The target is the immunity protein Imm1 from Micromonosporaceae, or possibly one domain of it.

Target sequence: MTLWLCDYHGHPYALSDPEEAGRRFDEQVRAVMPHGGRGQTLTVGPAGQPVLRVDVDIDADRAAVRWLPDNSYATTPEAADTGITVYESADVGLVEIPTALVGLDTATARGLVMEYVATAQRPAGVSWIRQA

Starting minibinder: SEELYNRYVEIFFRLIPFKLVKREEKLLEIYEEYRDKGRVRNPREKVEEIVEVVRRDEEIREELEKKREEVKRYGNEEYYEAVERILREVDGN

Predicted starting complex, target first:
């Protein structure tokens, strides 16, 4: 099954393997968004079926990663001290991601994307909490 | 300069949803070149083609006008200048 990373513009990029997923992630998170920052939303999943949602701001070095099928989010023992602002899409524009969801640094979010692409399963290396 | 016009192409595609881009063959061609190469050849001509699409496609023009107001609120002068340049050419011809 081919997995796709969709950028903030809605453009799909085919991901052939985890290393390509990492390279694509790296390229995407460096983009300067319309608000002048680099906070953005990316999704990964089968064509037209986003499964993993990543809200990331490389300048803040913070991210939220959500597993859409069960509406859960990844967390670590270290609490975030503030939320992040992301350009979610050209349709929605700028969105604030609450502190409670922003539990990861960029490197960890990158690793979760690569693990998902490698296994097609929810990454196991972090804790997941259902959103209310 | 060609660098400036390549920036205008880049900014346009960051602001206009892909669902609108893909229904316009000219925009899709320009977008695919930009996506694949990080730039376009003959960017002045490409901006002129974008202007012609914006002039005739009311939904895309309305979206670009909406985005102008959004980037003005953000205070992103570079994005605002690019959108203003395109819309001035739409109105000036």

All structures and changes in binding described here are predictions, not measurements.

The first mutant, Y79V, is predicted to bind more weakly than the starting design, which serves as our template. In the binder's sixth helix, Y79 lies against the target's P34 and hydrogen-bonds to the backbone of its V32. Valine is much shorter and has no hydroxyl, so it probably cannot do either job as well, although the mutant's position on the target is uncertain.

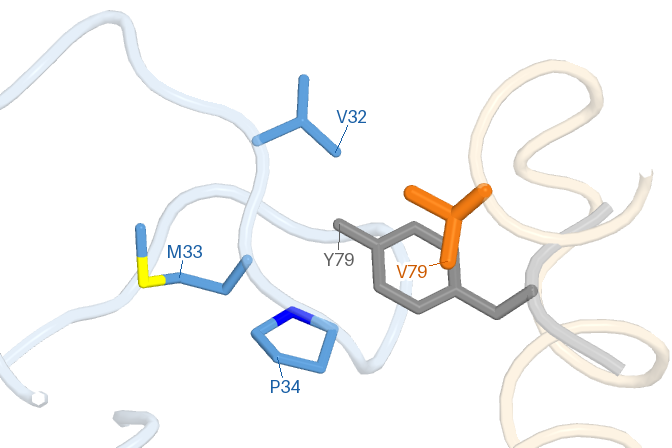
Y79V beside the target's V32, M33 and P34, with the old side chain in gray, the new one in orange and target residues in blue. Each close-up shows one of several predicted models, with close polar atoms joined by dashes; the description keeps to bonds found in a majority of the models.

With R35G/Y74W, predicted affinity stays about the same. R35, in the binder's third helix, rests on the target's H11, which glycine only grazes. In the fifth helix, tryptophan keeps Y74's contacts with the target's P34, H35 and L94 and also reaches Y87, while the binder's Y79 loses its hydrogen bond. Gains and losses may cancel, and the template is unchanged.

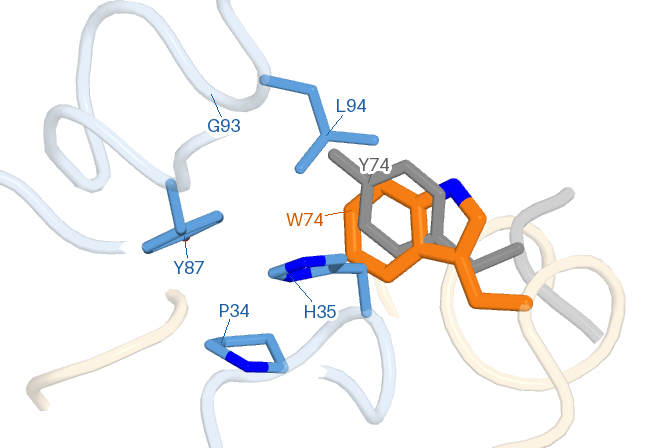
Y74W among the target's P34, H35, Y87 and L94.

N76I is predicted to diminish binding sharply. N76 sits in the loop between the binder's fifth and sixth helices, where it hydrogen-bonds to the backbone of the target's P34. Isoleucine has no polar group to offer in its place. That is a plausible cause, but there is no reliable model of the complex to confirm it.

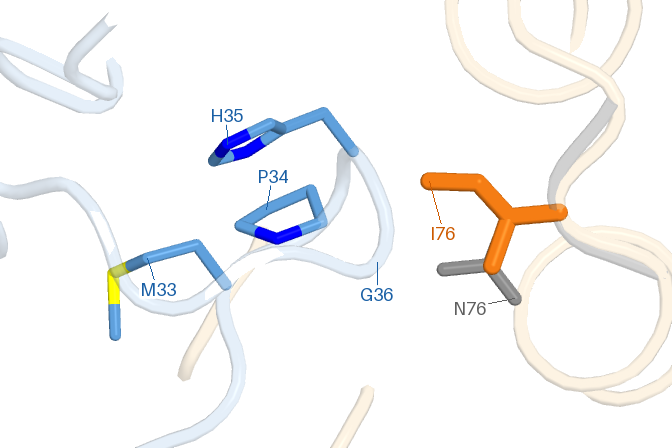
N76I laid onto the template's pose, near the target's M33 to G36.

Computed binding also goes far down with N76W, which cannot be placed on the target with confidence. Tryptophan can donate a hydrogen bond, but from a bulky ring with a very different reach. This loop position seems to need asparagine's compact shape as well as its polarity.

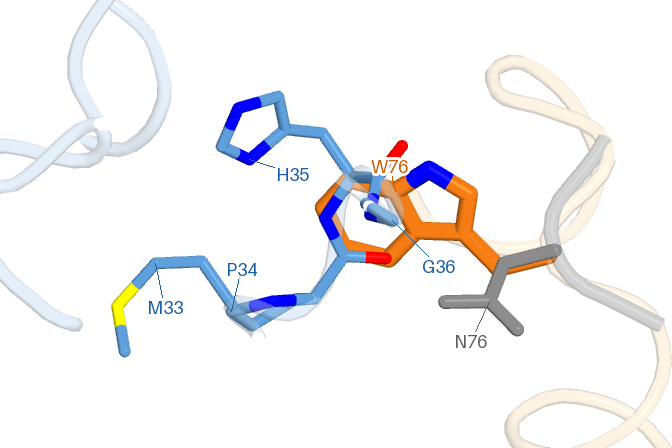
N76W laid onto the template's pose, near the target's M33 to G36.

Predicted affinity decreases with V21F. V21, in the binder's second helix, has no consistent contact with the target, and the mutant's binding mode is unclear. Contacts therefore do not explain the drop, though a large ring might crowd its neighbours.

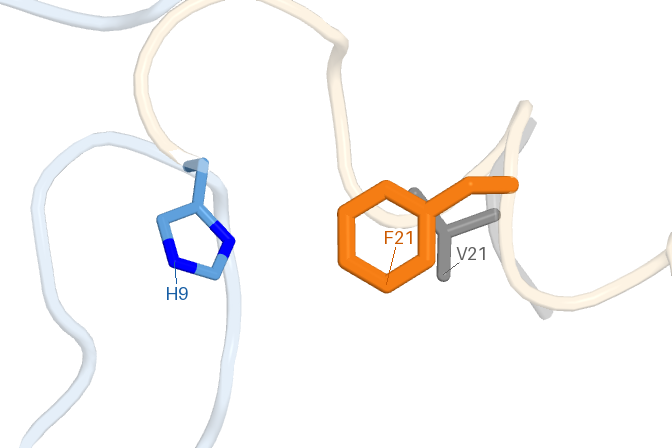
V21F and the target's H9.

E63L leaves computed binding essentially unchanged. The glutamate, in the binder's fifth helix, only brushes the target's A90, and leucine finds no lasting contact. Neither the negative charge nor its greasy replacement seems to contribute much.

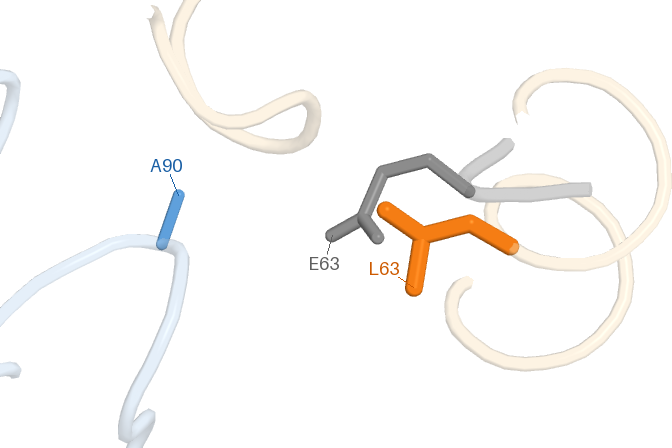
E63L and the target's A90.

E63Q is predicted to bind about as well as the template. Glutamine keeps no stable contact with the target, but other parts of the interface rearrange. The binder's F18 gains a backbone hydrogen bond with the target's H9, and its K67 and Y74 engage the target's Y87. Meanwhile the binder's R14 lets go of the target's Y8, and Y79 loses its hydrogen bond. These trades appear to balance.

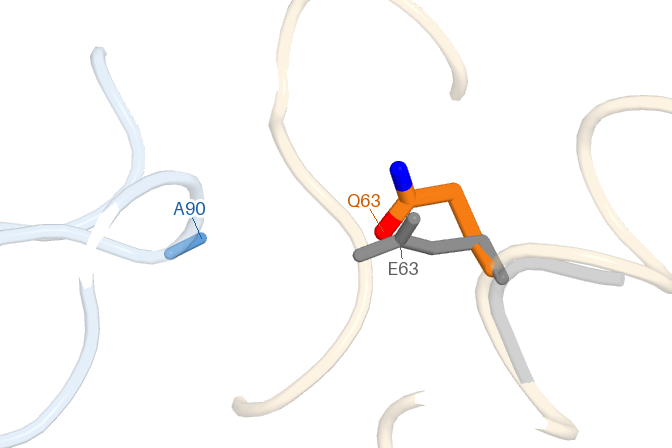
E63Q and the target's A90.

K66R makes little difference to predicted affinity. This fifth-helix substitution preserves the positive charge, and neither side chain holds on to the target in these models. The binder's R14 loses its hydrogen bond to the target's V32, and its R35 leaves the target's H11, at no evident cost.

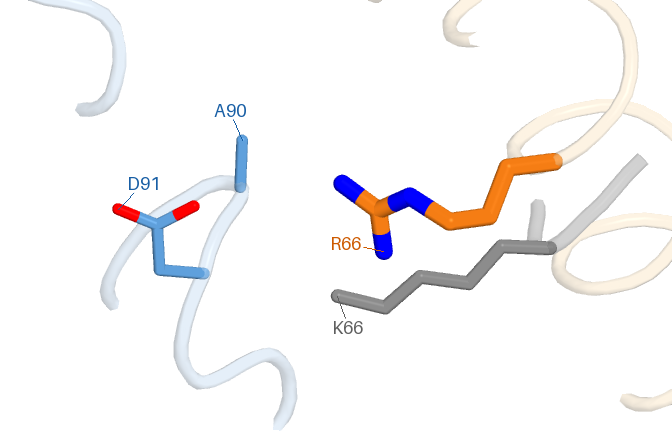
K66R near the target's A90 and D91.

Computed binding holds steady with F13E. In the binder's first helix, F13 hydrogen-bonds to the target's H9 through its backbone, so the ring itself may matter little. Glutamate makes only glancing contact with that histidine, but the binder's F18 picks up a backbone bond to it, while R35 comes away from the target's H11.

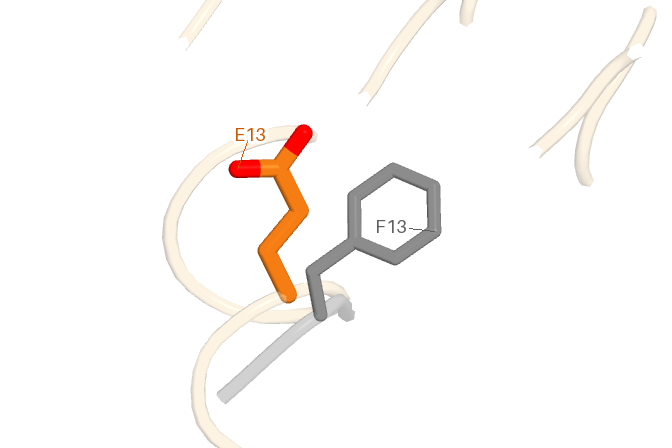
F13E, with no target residue close enough to be drawn.

The mutant F13W/L15V/F18Q is predicted to bind much more weakly. In the template, the binder's F13 and F18 both meet the target's H9, and its L15 leans on the target's P34. Shortening the leucine and trading F18's ring for a polar amide could each remove useful packing. With the substitutions combined and no trustworthy pose, the blame cannot be assigned.

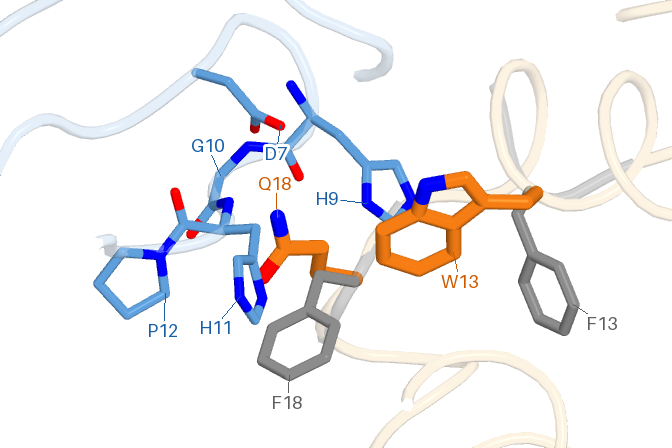
F18Q and F13W laid onto the template's pose, near the target's D7 and H9 to P12.

K67I brings a large decrease in predicted affinity. The lysine reaches from the binder's fifth helix to hydrogen-bond with the backbone of the target's A90. Isoleucine cannot make that bond, and it is also shorter and branched close to the backbone, which may fit poorly here. The complex is too uncertain to separate these explanations.

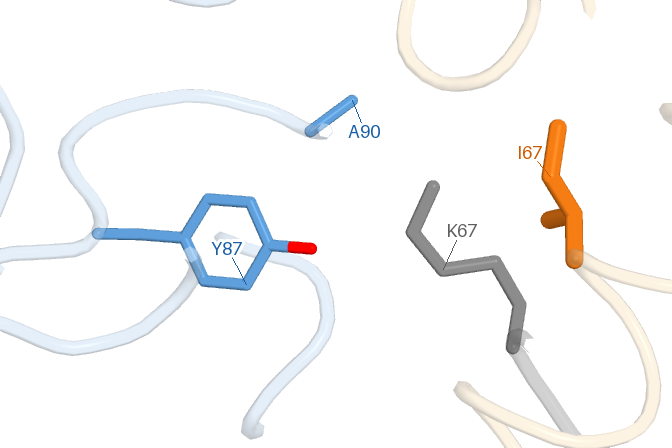
K67I near the target's Y87 and A90.

For Y79L, computed binding goes down steeply, and no dependable pose emerges. Leucine is larger than valine but likewise lacks a flat ring to lay on the target's P34 and a hydroxyl to reach the V32 backbone. Together, the two mutants suggest that hydrophobicity alone is not enough at this position.

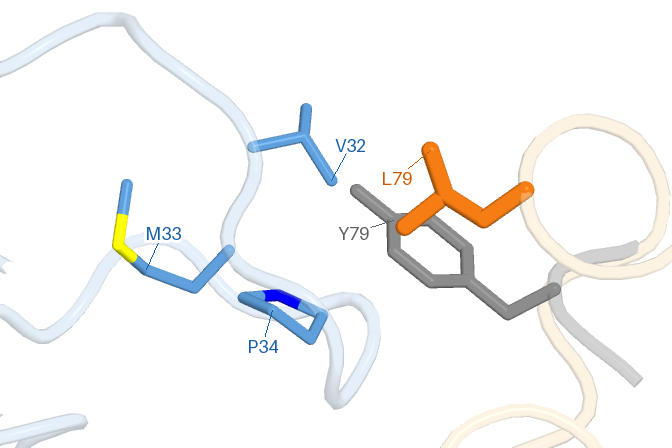
Y79L beside the target's V32, M33 and P34.

Y31T/N76T is predicted to diminish binding. It removes a third-helix ring that rests on the target's H9, along with the asparagine that bonds to the target's P34 backbone. Threonine is polar, but may be too short for either role. The mutant's placement is doubtful, and either substitution could be responsible.

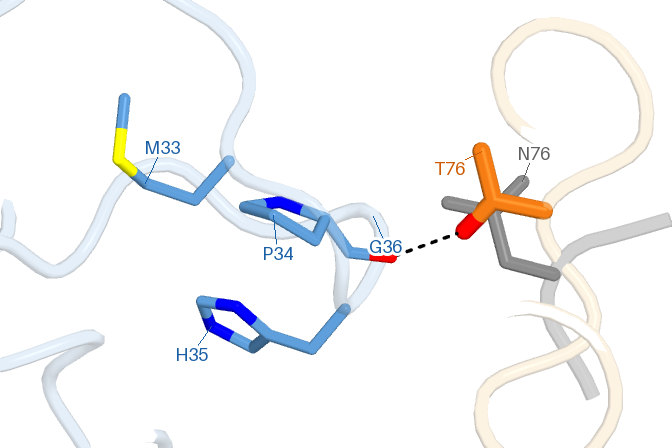
N76T near the target's M33 to G36.

R14M/P17E is predicted to bind more weakly. The binder's R14 lies along the target's Y8 and hydrogen-bonds both to it and to the V32 backbone, bonds that methionine's side chain cannot reproduce. The binder's P17 touches the target's A90 and probably stiffens the loop after the first helix. Either loss could matter, but the model gives no clear view of the altered interface.

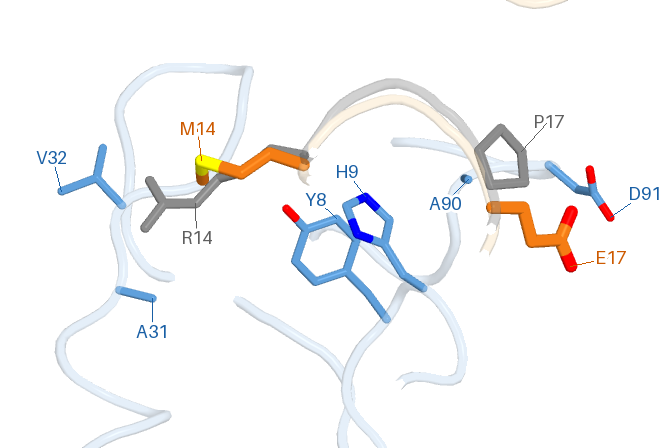
R14M and P17E near the target's Y8, H9, A31, V32, A90 and D91.

With K67M, predicted affinity increases. The hydrogen bond to the target's A90 backbone disappears, and methionine settles against P34 instead. The binder's R14 gives up its earlier contacts, now bonding through its backbone to the target's Y8 and resting on A31, and the binder's I16 gains a backbone bond to the target's H11. Since isoleucine also removes the lysine's bond, shape probably separates the two mutants: a flexible, unbranched chain can find nonpolar surface that a branched one may miss. K67M becomes the template.

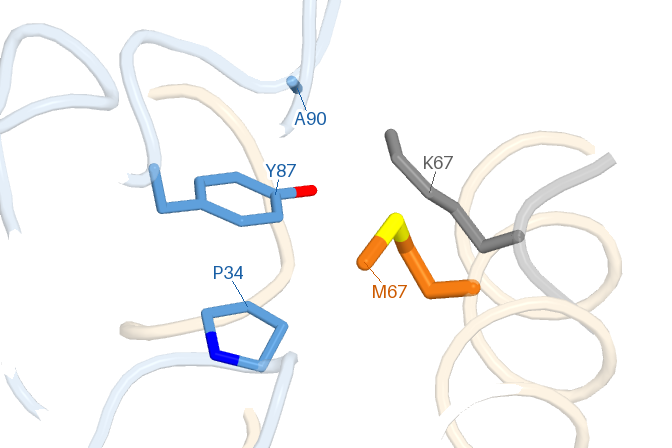
K67M near the target's P34, Y87 and A90.

E70F is predicted to boost binding. The glutamate, one helical turn beyond the binder's M67, hardly reaches the target's Y87, whereas phenylalanine nestles against P34, H35 and L94. These rings and the leucine probably suit an aromatic partner better than a charged one. The binder also shifts, bringing its P17 onto the target's A90 and its F18 and Y31 onto the target's H9. In exchange, its R14 leaves the target's A31, and its I16 and F18 lose backbone bonds. E70F joins the template.

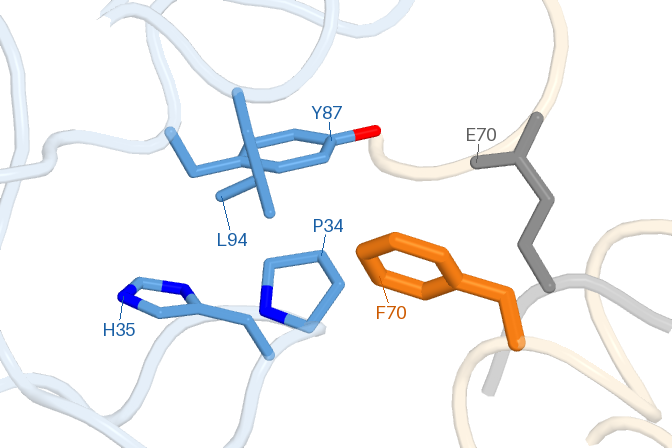
E70F among the target's P34, H35, Y87 and L94.

Computed binding goes down with P17N. The binder's proline sits against the target's A90 and D91, and asparagine keeps the first contact while hydrogen-bonding to the aspartate. The binder's F18 and M67 also gain contacts, though its Y79 leaves the target's M33. These changes do not readily explain the decline. Proline's rigidity may be worth more to the loop than a new hydrogen bond, and it stays.

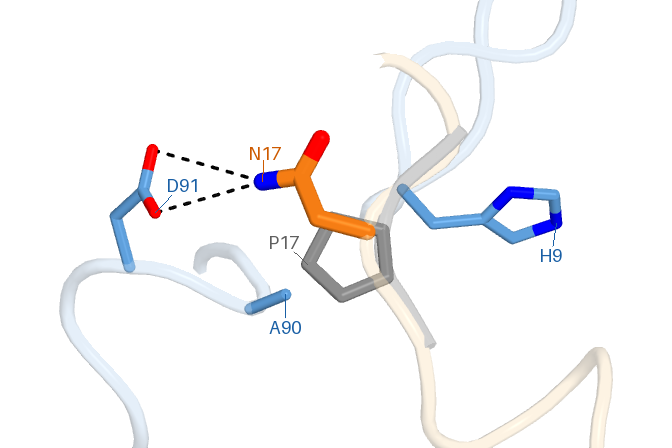
P17N near the target's H9, A90 and D91, with the old binder laid onto the new pose.

F18Y/Y31W/E89R is predicted to bind more tightly. F18 had rested on the target's H9 and made a backbone bond to D91. The tyrosine instead pairs backbone to backbone with H9 and lies across G10, H11 and P12. At binder position 31, the contact moves from the target's H9 to H11, P12 and Y13, so both new rings cover the same strand. The binder's R14 and I16 add backbone bonds to the target's H9 and H11, and R14 returns to A31, while Y79 loses touch with the target's M33. Position 89, in the sixth helix, has no regular target contact before or after. Broader aromatic coverage is a likely explanation, though no substitution is tested alone, and all three enter the template.

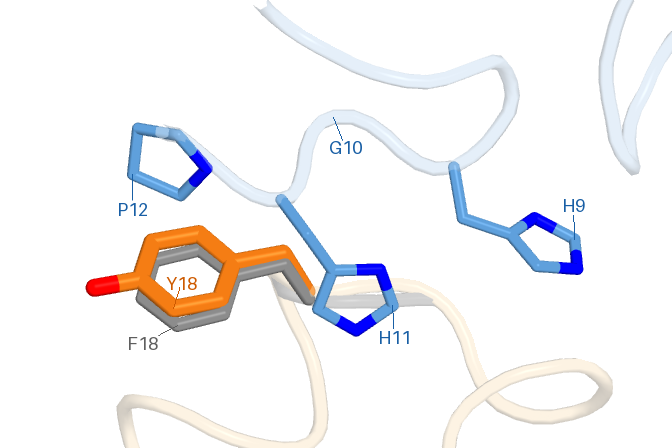
F18Y beside the target's H9, G10, H11 and P12, with the old binder laid onto the new pose.

For E63M/E81R, computed binding goes up. Methionine makes a firm contact with the target's A90, which glutamate only skimmed, and the binder's F70 gains contact with the target's L94. Position 81, in the sixth helix, has no settled contact with either side chain. Methionine's long nonpolar chain may reach where leucine and glutamine did not, but those were tried on an earlier template, and the charge reversal at 81 could contribute too. Both substitutions are kept.

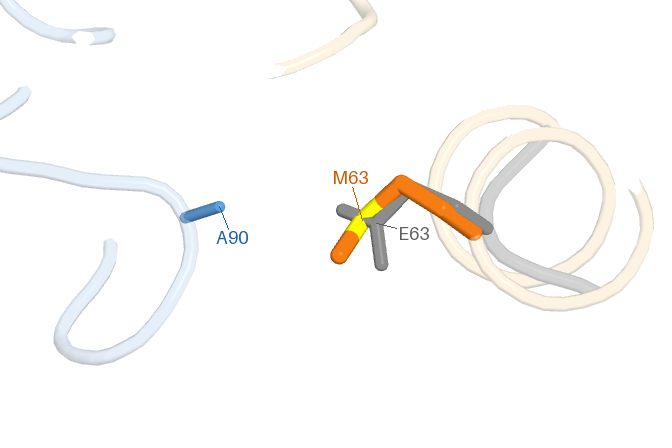
E63M and the target's A90.

This last template is the best design overall. It carries F18Y/Y31W/E63M/K67M/E70F/E81R/E89R and is predicted to bind far more tightly than the starting design, with a confidently modelled interface.

Final sequence: SEELYNRYVEIFFRLIPYKLVKREEKLLEIWEEYRDKGRVRNPREKVEEIVEVVRRDEEIREMLEKMREFVKRYGNEEYYRAVERILRRVDGN

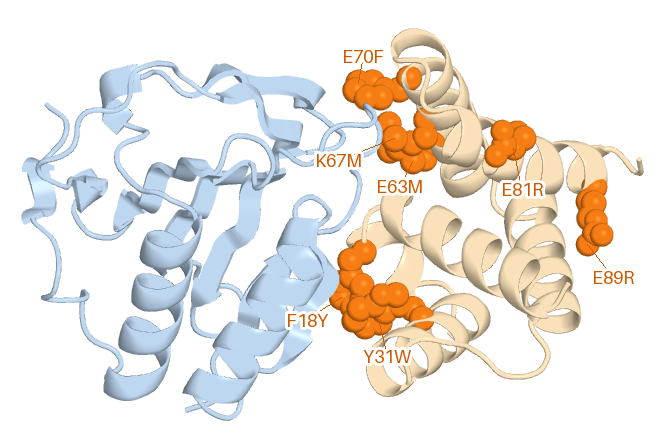
The final complex, with the target in pale blue, the binder in pale orange and side chains that differ from the start as orange spheres.

The predictions favor a binder that covers two areas of Imm1. Along the target's Y8 to Y13, they favor backbone hydrogen bonds from binder residues 13, 14, 16 and 18, with proline kept at 17. Large aromatics at 18 and 31 cover the strand, and R35 rests on the target's Y13.

Around the target's P34, H35, Y87 and L94, the models favor nonpolar and aromatic packing from the binder's L15, F70, V71 and Y74. Precise polar contacts border this patch: the binder's N76 bonds to the target's M33 and P34 backbone, and its Y79 to the V32 backbone. Flexible methionine suits binder position 67, even though it has no steady target contact in the final model. It may also suit 63, which meets the target's A90 alongside a hydrogen bond from the binder's K66.

The predictions argue against aliphatic replacements for the binder's Y79, isoleucine or tryptophan at 76, isoleucine at 67, phenylalanine at 21 and asparagine at 17. Nonpolar side chains appear to help where their shape fits the surface, provided the asparagine and tyrosine that grip the target's backbone stay in place.